Mutating an antibody Fv against a peptidylprolyl isomerase

The surface that this antibody Fv covers on its target, a peptidylprolyl isomerase, combines a nonpolar patch of methionine, leucine and phenylalanine with a glycine-containing loop and several positively charged side chains. All structures and binding outcomes described here are computed predictions, and none was measured in an assay.

The target sequence is: MAKKVRASHILVNSEKEAKDILAKLNSGENFEELAKKYSTCPSGRKGGDLGWFGKGMMVKEFEDASFSAKDGDVTGPVKTQFGYHIIKITGNK

The starting Fv is: VH: QITLKESGPTLVKPTQTLTLTCTVSGFSAENNDVHWIRQPPGKALEWLGVIDDEGDTTYNAAFMSRLTITKDNSKNQVVLTMNNMDPVDTATYYCARYNPLTEALDYWGQGTLVTVSS VL: DIQMTQSPSSLSASVGDRVTITCKASQDIDLDLAWYQQKPGKAPKLLIYDASIRYTGVPDRFSGSGYGTDFTFTISSLQPEDIATYFCQQNNGYPWTFGQGTKLEIK

The two are predicted to dock like this:
């Protein structure tokens, strides 16, 4: 099992917005540019990158989705107290 | 339930070394960034430094010559050591947790007042 | 170091009033600003992050706005439980720095 994951994310306020972002990603739009354009999280200005994190660092829902996914996966929408996340896994170690 | 609590001496003599312990619960000190901040009576908060989830530290340059922050992962604690205390170092000392999603300090300890006096 | 200058230093207002506090940064900090509430003898509590986003559980009478160097914190309708000191904090660069605080009293 991975001890740490690196992830980027896009945070939006509704499930509909999250599904619209997923559709754009599936059409080939760039994750980092969508994060800069749509994400309501501070990390959005940096293309959504959250860096490396271990268990206990993120809110539970985000953690569970991130550690369940494979390197290279895009997963979501994931609901947290902050809204709806689209998560891209960029590393495991 | 996420909590942080500072503990240590409340009175220190000038030139002595201060050691404060931040005991955290509801999250792992090992896997989180923990910051130290102080507030002199009636003055603004001052950021002292951080120890990150990798155990790396960054210190405020104003204090870095006499400041050390370490983790004791077996006790889920973060320890502040500040050498050569002076009466101007009298302050309430806080530890706080960084949240990567907000990029802010979302949980703070209640603080401990440290008085430096002869 | 980035200096944060907050005004006013203190403020007295009535229940139901709109309260406005400003914070100025000595250089462009983008949106990298948080607002905290600190009641006497208590730890600070995060209210607003990224200049304008309310933290979970924070009542919607609290709001923030601004960009770059000029930031505003507003309480739309002051309540008795809002007696506290409010301060801003930049996280654009180390060392993180705080405004000197605004002490809010109910008259």
């Amino acid at each position: 099992m991975a001890k740490k994951v690196r992830a980027s994310h896009i945070l939006v306020n509704s499930e509909k917005e999250a599904k619209d972002i997923l559709a754009k990603l599936n059409s080939g739009e760039n994750f980092e540019e969508l994060a800069k354009k749509y994400s309501t999280c501070p990390s959005g200005r940096k293309g959504g990158d959250l860096g490396w994190f271990g268990k206990g660092m993120m809110v539970k829902e985000f953690e569970d989705a991130s550690f369940s996914a494979k390197d290279g996966d895009v997963t979501g929408p994931v609901k947290t107290q902050f809204g709806y996340h689209i998560i891209k896994i960029t590393g495991n170690k | 339930q996420i909590t942080l609590k500072e503990s240590g001496p409340t009175l220190v003599k000038p030139t002595q070394t201060l050691t404060l312990t931040c005991t955290v619960s509801g999250f792992s000190a090992e896997n989180n960034d923990v910051h130290w901040i102080r507030q002199p009576p009636g003055k603004a908060l001052e950021w002292l430094g951080v120890i990150d989830d990798e155990g790396d530290t960054t210190y405020n340059a104003a204090f870095m010559s006499r400041l050390t922050i370490t983790k004791d992962n077996s006790k889920n604690q973060v320890v502040l050591t500040m050498n050569n205390m002076d009466p101007v170092d009298t302050a309430t000392y806080y530890c706080a947790r960084y949240n990567p999603l907000t990029e802010a300090l979302d949980y703070w300890g209640q603080g401990t007042l440290v008085t430096v006096s002869s | 170091d980035i200096q944060m200058t907050q005004s006013p230093s203190s403020l007295s207002a009535s229940v139901g009033d709109r309260v406005t506090i400003t914070c100025k940064a000595s250089q462009d900090i983008d949106l990298d600003l948080a607002w905290y509430q600190q009641k006497p003898g208590k730890a600070p509590k995060l209210l607003i992050y990224d200049a304008s986003i309310r933290y979970t559980g924070v009542p919607d009478r609290f709001s923030g706005s601004g960009y770059g160097t000029d930031f505003t914190f507003t309480i739309s309708s002051l309540q008795p439980e809002d007696i506290a000191t409010y301060f801003c904090q930049q996280n654009n660069g180390y060392p993180w720095t705080f405004g000197q605080g605004t002490k809010l009293e109910i008259k």

Residues are numbered sequentially along each chain, not by an antibody scheme. Antibody residues are marked heavy or light, and unmarked residues belong to the target.

At the start, heavy P100, heavy L101 and heavy T102 in CDR-H3 cover the nonpolar residues L50, M57, M58 and F82, while CDR-H1 lies along the loop around K55. Salt bridges join heavy D53 and heavy E54 to K4, heavy E103 to K46, and light D30, light D32 and light D50 to R45. Each candidate is made from, and compared with, the best design so far, called the parent sequence.

The first candidate carries heavy N32→G, removing a CDR-H1 side chain that rests against M57. Predicted affinity is essentially unchanged, and the parent sequence stays. Glycine only grazes M57, which suggests that the asparagine contact is worth little, or that added backbone freedom offsets its loss.

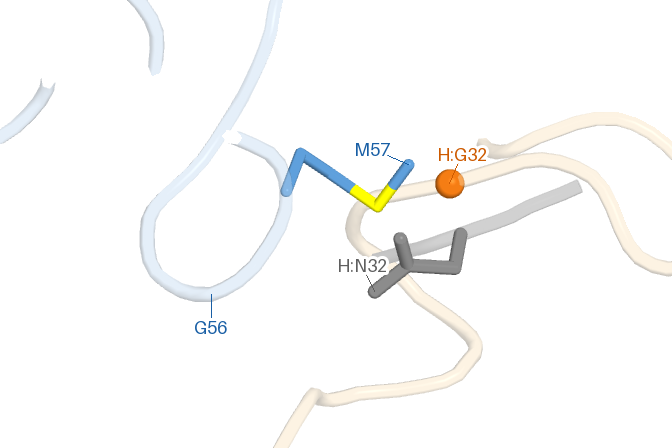
Heavy N32→G is shown beside target G56 and M57, with the old side chain gray, the new one orange and target residues blue. Only one of the repeated predictions is pictured each time, with dashes for its possible hydrogen bonds; the text counts only contacts that most of the models share.

The next candidate combines heavy N32→Y + heavy D33→Y + light Y49→W. In the parent sequence, heavy N32 lies against M57, heavy D33 brushes it, and the framework residue light Y49 contacts P42. Predicted affinity falls sharply, and the mutations are dropped. The Fv cannot be placed reliably on the target, so there are no new contacts to read. Three larger aromatic side chains may crowd the interface, but none can be blamed individually.

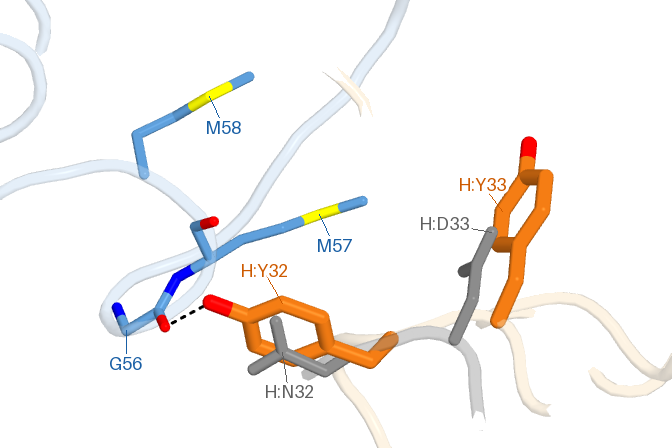
Heavy N32→Y + heavy D33→Y are shown with target G56, M57 and M58.

Heavy P100→L replaces a CDR-H3 proline that touches M57 and M58. The mutation is predicted to strengthen binding, and this candidate becomes the parent sequence. Leucine keeps the contact with M58 and exchanges M57 for L50. Its longer nonpolar side chain probably fits the hydrophobic patch better, although freeing the backbone from the proline ring may also contribute.

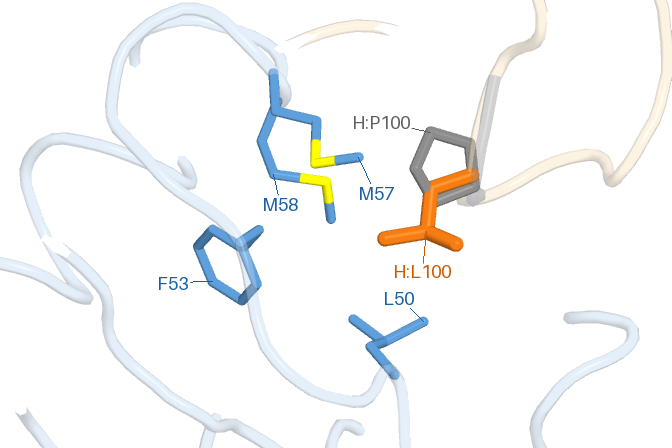
Heavy P100→L is shown among target L50, F53, M57 and M58.

Heavy N31→S + heavy T102→G + light Y49→G alters three separate sites. Heavy N31 hydrogen-bonds to the K55 backbone, heavy T102 leans on F82, and light Y49 covers P42. The combination is predicted to destabilize the complex severely and is discarded. No dependable binding arrangement emerges. Shortening all three side chains plausibly removes too much support at once, though the cost of each is unknown.

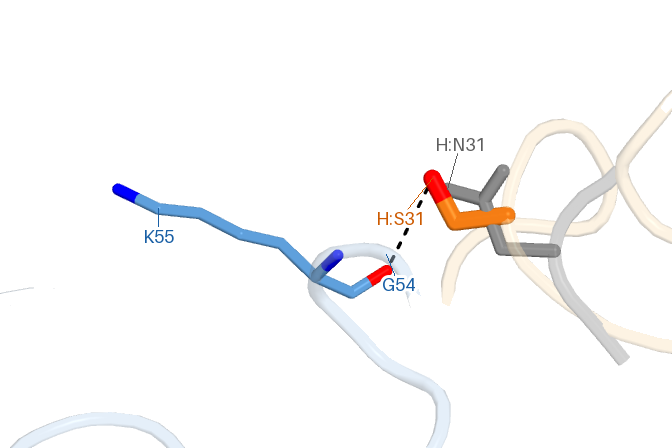
Heavy N31→S is shown next to target G54 and K55.

Another candidate carries heavy D53→I + light L31→Q + light D50→Y. Heavy D53 in CDR-H2 pairs with K4 and touches M57, light L31 in CDR-L1 lies against R45, and light D50 in CDR-L2 pairs with R45 and touches P42. Together the mutations are expected to hurt, so the parent sequence stands. Isoleucine still meets M57 and tyrosine rests on P42 and R45, but both salt bridges are gone and glutamine scarcely reaches R45. Packing seems a poor substitute for charge pairing here, although the mutations are not tested separately.

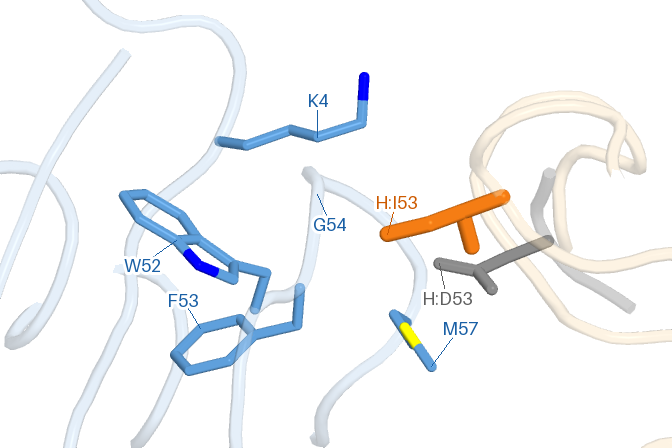
Heavy D53→I is shown with target K4, W52, F53, G54 and M57.

Heavy D33→R + heavy L101→I + light N92→R spans three loops. Heavy D33 only skims M57, heavy L101 contacts C41, L50, M58 and F82 in the current parent sequence, and light N92 in CDR-L3 has no lasting target contact. Predicted affinity rises, and all three mutations are carried forward. Heavy R33 now lies against M57, heavy I101 keeps just M58 and F82, and light R92 stays out of contact. Isoleucine, which branches closer to the backbone, may suit the shape of CDR-H3, but this candidate alone cannot assign the credit.

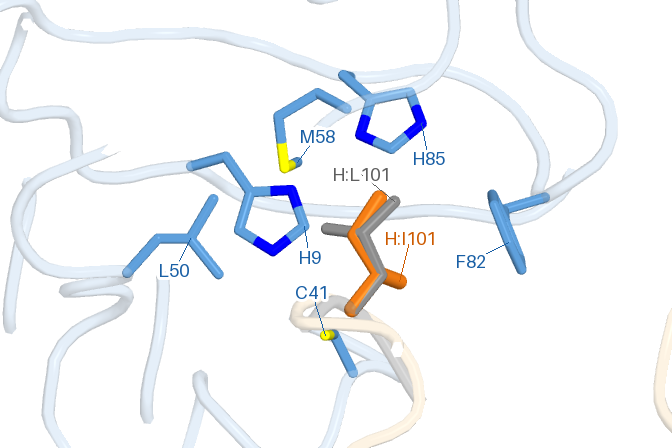
Heavy L101→I is shown amid target H9, C41, L50, M58, F82 and H85.

Heavy N32→G + heavy V34→L changes two CDR-H1 residues. By now heavy N32 hydrogen-bonds to the G56 backbone as well as touching M57, whereas heavy V34 makes no persistent target contact. The pair is predicted to stabilize the complex and joins the parent sequence. Glycine hardly meets M57, leucine stays off the target, and heavy R33 slips away from M57, but heavy S28 gains a backbone-to-backbone hydrogen bond with G56. The loop appears to settle differently. Since the glycine alone was neutral earlier, the gain may depend on the leucine or on the mutations adopted in between.

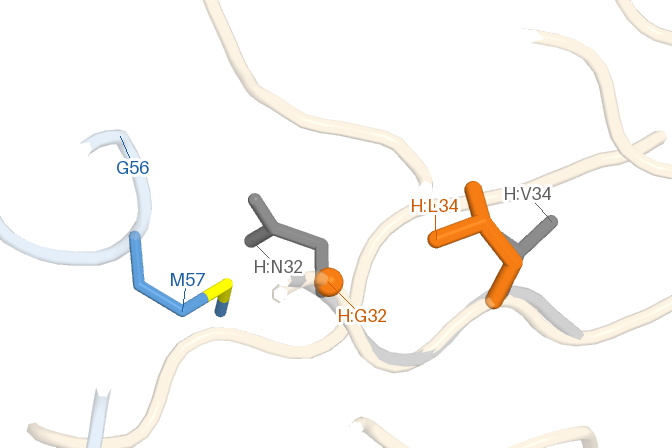
Heavy N32→G + heavy V34→L are shown with target G56 and M57.

Heavy F27→K puts a charge in place of a CDR-H1 aromatic ring that only brushes G56. Predicted affinity falls steeply, and the phenylalanine is retained. Lysine finds no steady partner on the target. Heavy S28 loses its bond to G56, and heavy N31 loses its hold on G54 and K55, although heavy D53 gains contact with M57. The ring probably supports the loop from within, positioning its neighbors for binding.

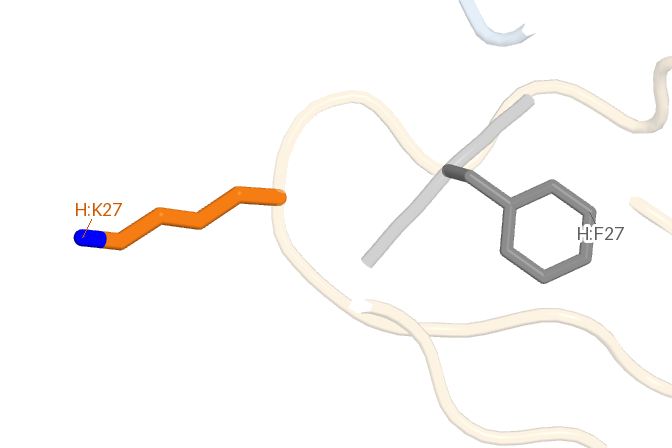
Heavy F27→K is shown with the old binder laid onto the new pose, and no target residue is near enough to be drawn.

The next candidate is heavy R33→I + light Y49→I + light T56→S. Heavy R33 grazes M57, light Y49 sits on P42, and light T56 in CDR-L2 rests against Q81, hydrogen-bonding to its backbone and side chain. This set is predicted to weaken binding and is not kept. The isoleucines contact M57 and P42, respectively, but serine trades Q81 for F82, and light Y55 loses its own contact with F82. Losing the Q81 hydrogen bonds is a plausible cause, though the other mutations may share the blame.

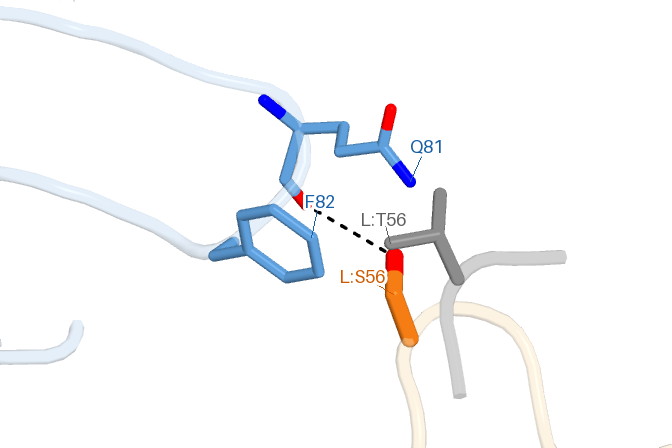
Light T56→S is shown beside target Q81 and F82.

Heavy F27→M + light D32→L replaces the ring that skims G56 and a CDR-L1 aspartate that forms a salt bridge with R45. Predicted affinity holds about level, leaving the parent sequence in place. Methionine likewise skims G56, leucine makes only glancing contact with R45, and heavy R97 gains a hydrogen bond to the M57 backbone. Methionine may be large and nonpolar enough to stand in for phenylalanine. The lost salt bridge is either dispensable or offset by the other changes.

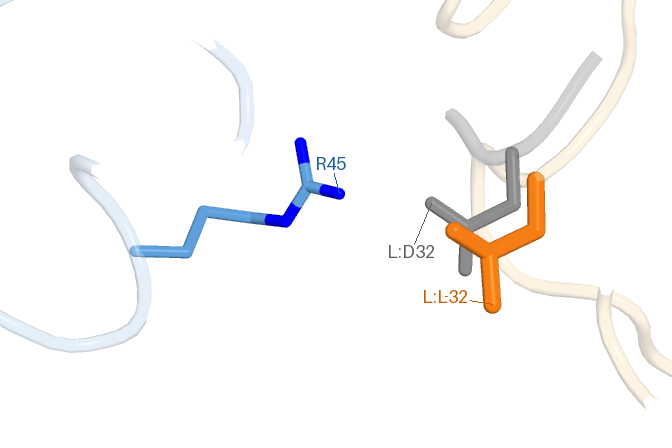
Light D32→L is shown with target R45.

Heavy F27→S tries a small polar residue in place of the same ring at the edge of G56. The mutation is expected to hurt and is set aside. Serine forms its own hydrogen bond to the G56 backbone, and heavy D53 picks up M57, but the backbone bonds from heavy S28 to G56 and from heavy D53 to K4 disappear. Taken with lysine and methionine, this suggests that nonpolar bulk here matters more than a direct bond to the target.

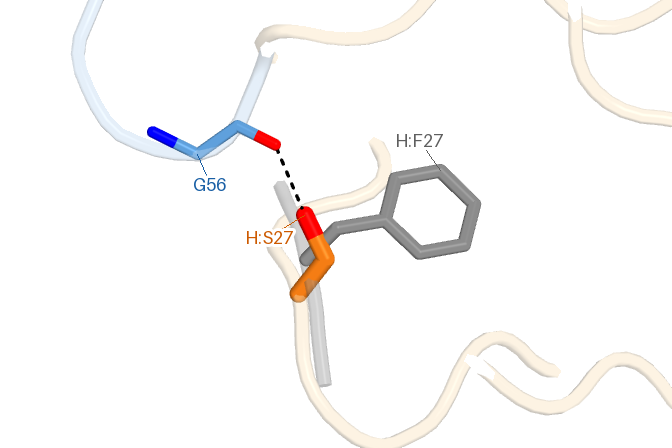
Heavy F27→S is shown next to target G56.

Heavy G32→L + heavy I101→L changes a glycine that scarcely meets M57 and an isoleucine seated on M58 and F82. There is a large fall in predicted affinity, and neither mutation is adopted. Heavy L32 and heavy F27 press against G56, and heavy L101 adds C41 and L50, but the bond from heavy S28 to G56 is lost. A side chain at heavy position 32 may displace CDR-H1, though the second mutation could also contribute.

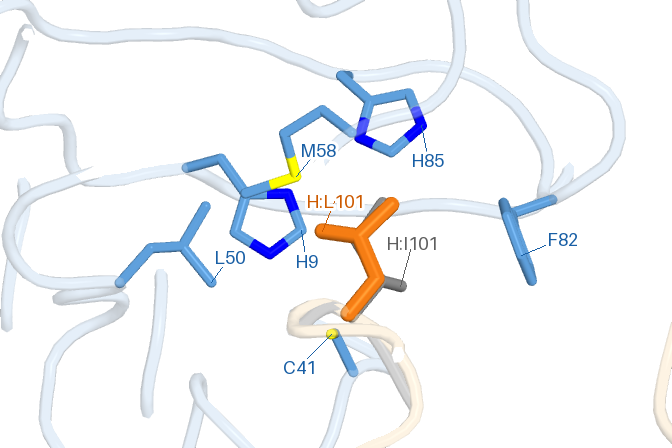
Heavy I101→L is shown among target H9, C41, L50, M58, F82 and H85.

Heavy I101→F places an aromatic ring where isoleucine touches M58 and F82. Binding is predicted to stay much the same, so isoleucine remains. Phenylalanine keeps both contacts and also reaches H9, L50, F62 and H85, while heavy T102 loses F82. The site evidently has room for the ring, but the wider contact may be offset by the disturbance next door.

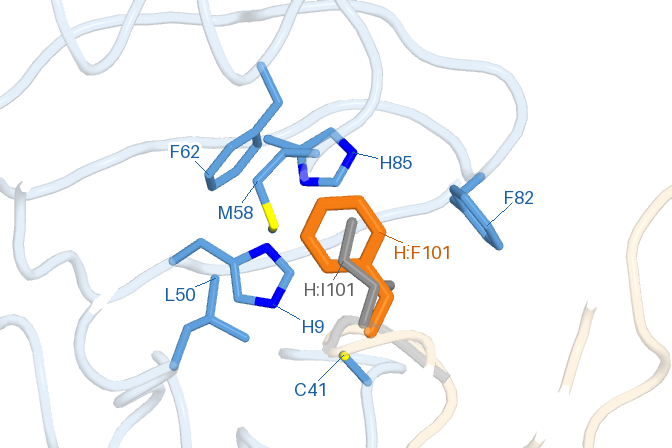
Heavy I101→F is shown with target H9, C41, L50, M58, F62, F82 and H85.

Heavy G32→I adds a branched side chain where glycine lightly touches M57. It is predicted to weaken binding greatly, and the parent sequence is kept. Isoleucine merely grazes G56. Heavy F27 gains contact with G56 and heavy D53 with M57, but the backbone bonds from heavy S28 to G56 and from heavy D53 to K4 are lost. This single mutation supports the inference that the loop cannot hold its arrangement with a bulky residue here, in line with the tyrosine and leucine candidates.

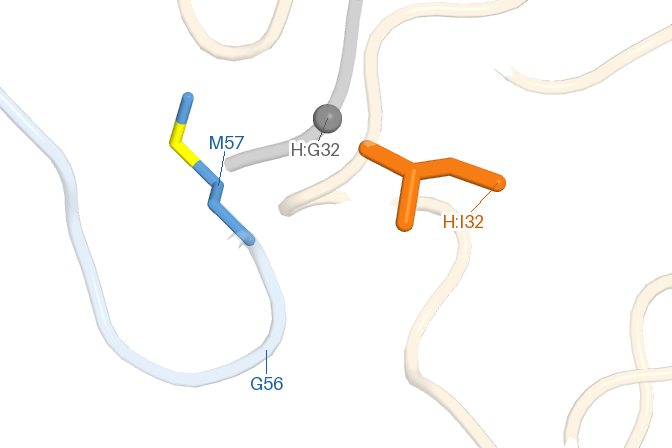
Heavy G32→I is shown beside target G56 and M57.

Heavy I101→L, now on its own, restores the starting residue in place of the isoleucine on M58 and F82. Predicted affinity falls, and the reversal is rejected. Leucine again adds C41 and L50, but heavy S28 loses its bond to G56 and light T56 no longer nestles against Q81. Size alone cannot explain this, since phenylalanine is tolerated. Leucine's shape may instead shift how the whole Fv sits, and the comparison suggests that isoleucine contributed to the earlier gain.

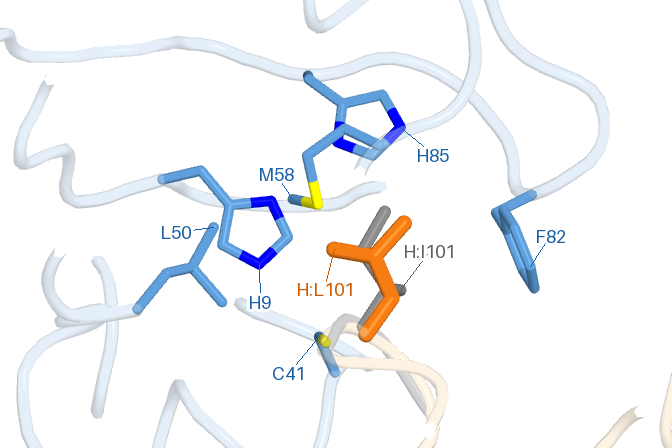
The single mutation heavy I101→L is shown with target H9, C41, L50, M58, F82 and H85.

The best design overall carries heavy N32→G + heavy D33→R + heavy V34→L + heavy P100→L + heavy L101→I + light N92→R. Its predicted affinity is far above that of the starting Fv, and its interface is modelled with confidence.

Its sequence is: VH: QITLKESGPTLVKPTQTLTLTCTVSGFSAENGRLHWIRQPPGKALEWLGVIDDEGDTTYNAAFMSRLTITKDNSKNQVVLTMNNMDPVDTATYYCARYNLITEALDYWGQGTLVTVSS VL: DIQMTQSPSSLSASVGDRVTITCKASQDIDLDLAWYQQKPGKAPKLLIYDASIRYTGVPDRFSGSGYGTDFTFTISSLQPEDIATYFCQQNRGYPWTFGQGTKLEIK

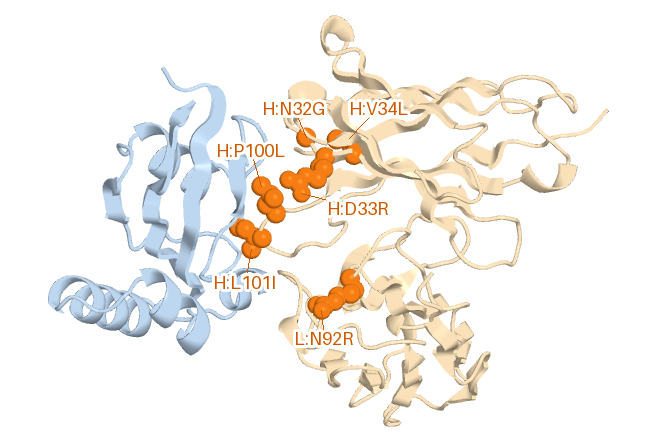
The whole final complex is shown with the target pale blue, the binder pale orange and the side chains that differ from the start as orange spheres.

Against this target, the predictions favor nonpolar packing from CDR-H3, with leucine at heavy 100 against F53 and M58, isoleucine or phenylalanine at heavy 101 against M58 and F82, and heavy T102 alongside. Around it they favor acidic partners for the basic residues: heavy D53 and heavy E54 for K4, heavy E103 for K46, and light D50 for R45, where light D32 appears more replaceable. Light Y49 on P42, light Y55 on F82 and the hydrogen bonds from light T56 to Q81 extend the interface.

In CDR-H1, the predictions favor glycine at heavy 32, adopted together with leucine at heavy 34, and a large nonpolar residue at heavy 27. This arrangement appears to let heavy S28 and heavy N31 bond to the target backbone at G56 and K55. They disfavor bulk at heavy 32, polar or charged residues at heavy 27, leucine at heavy 101, and removing several salt bridges or supporting side chains together. Extra local contact is not expected to help when it costs hydrogen bonds elsewhere in the interface.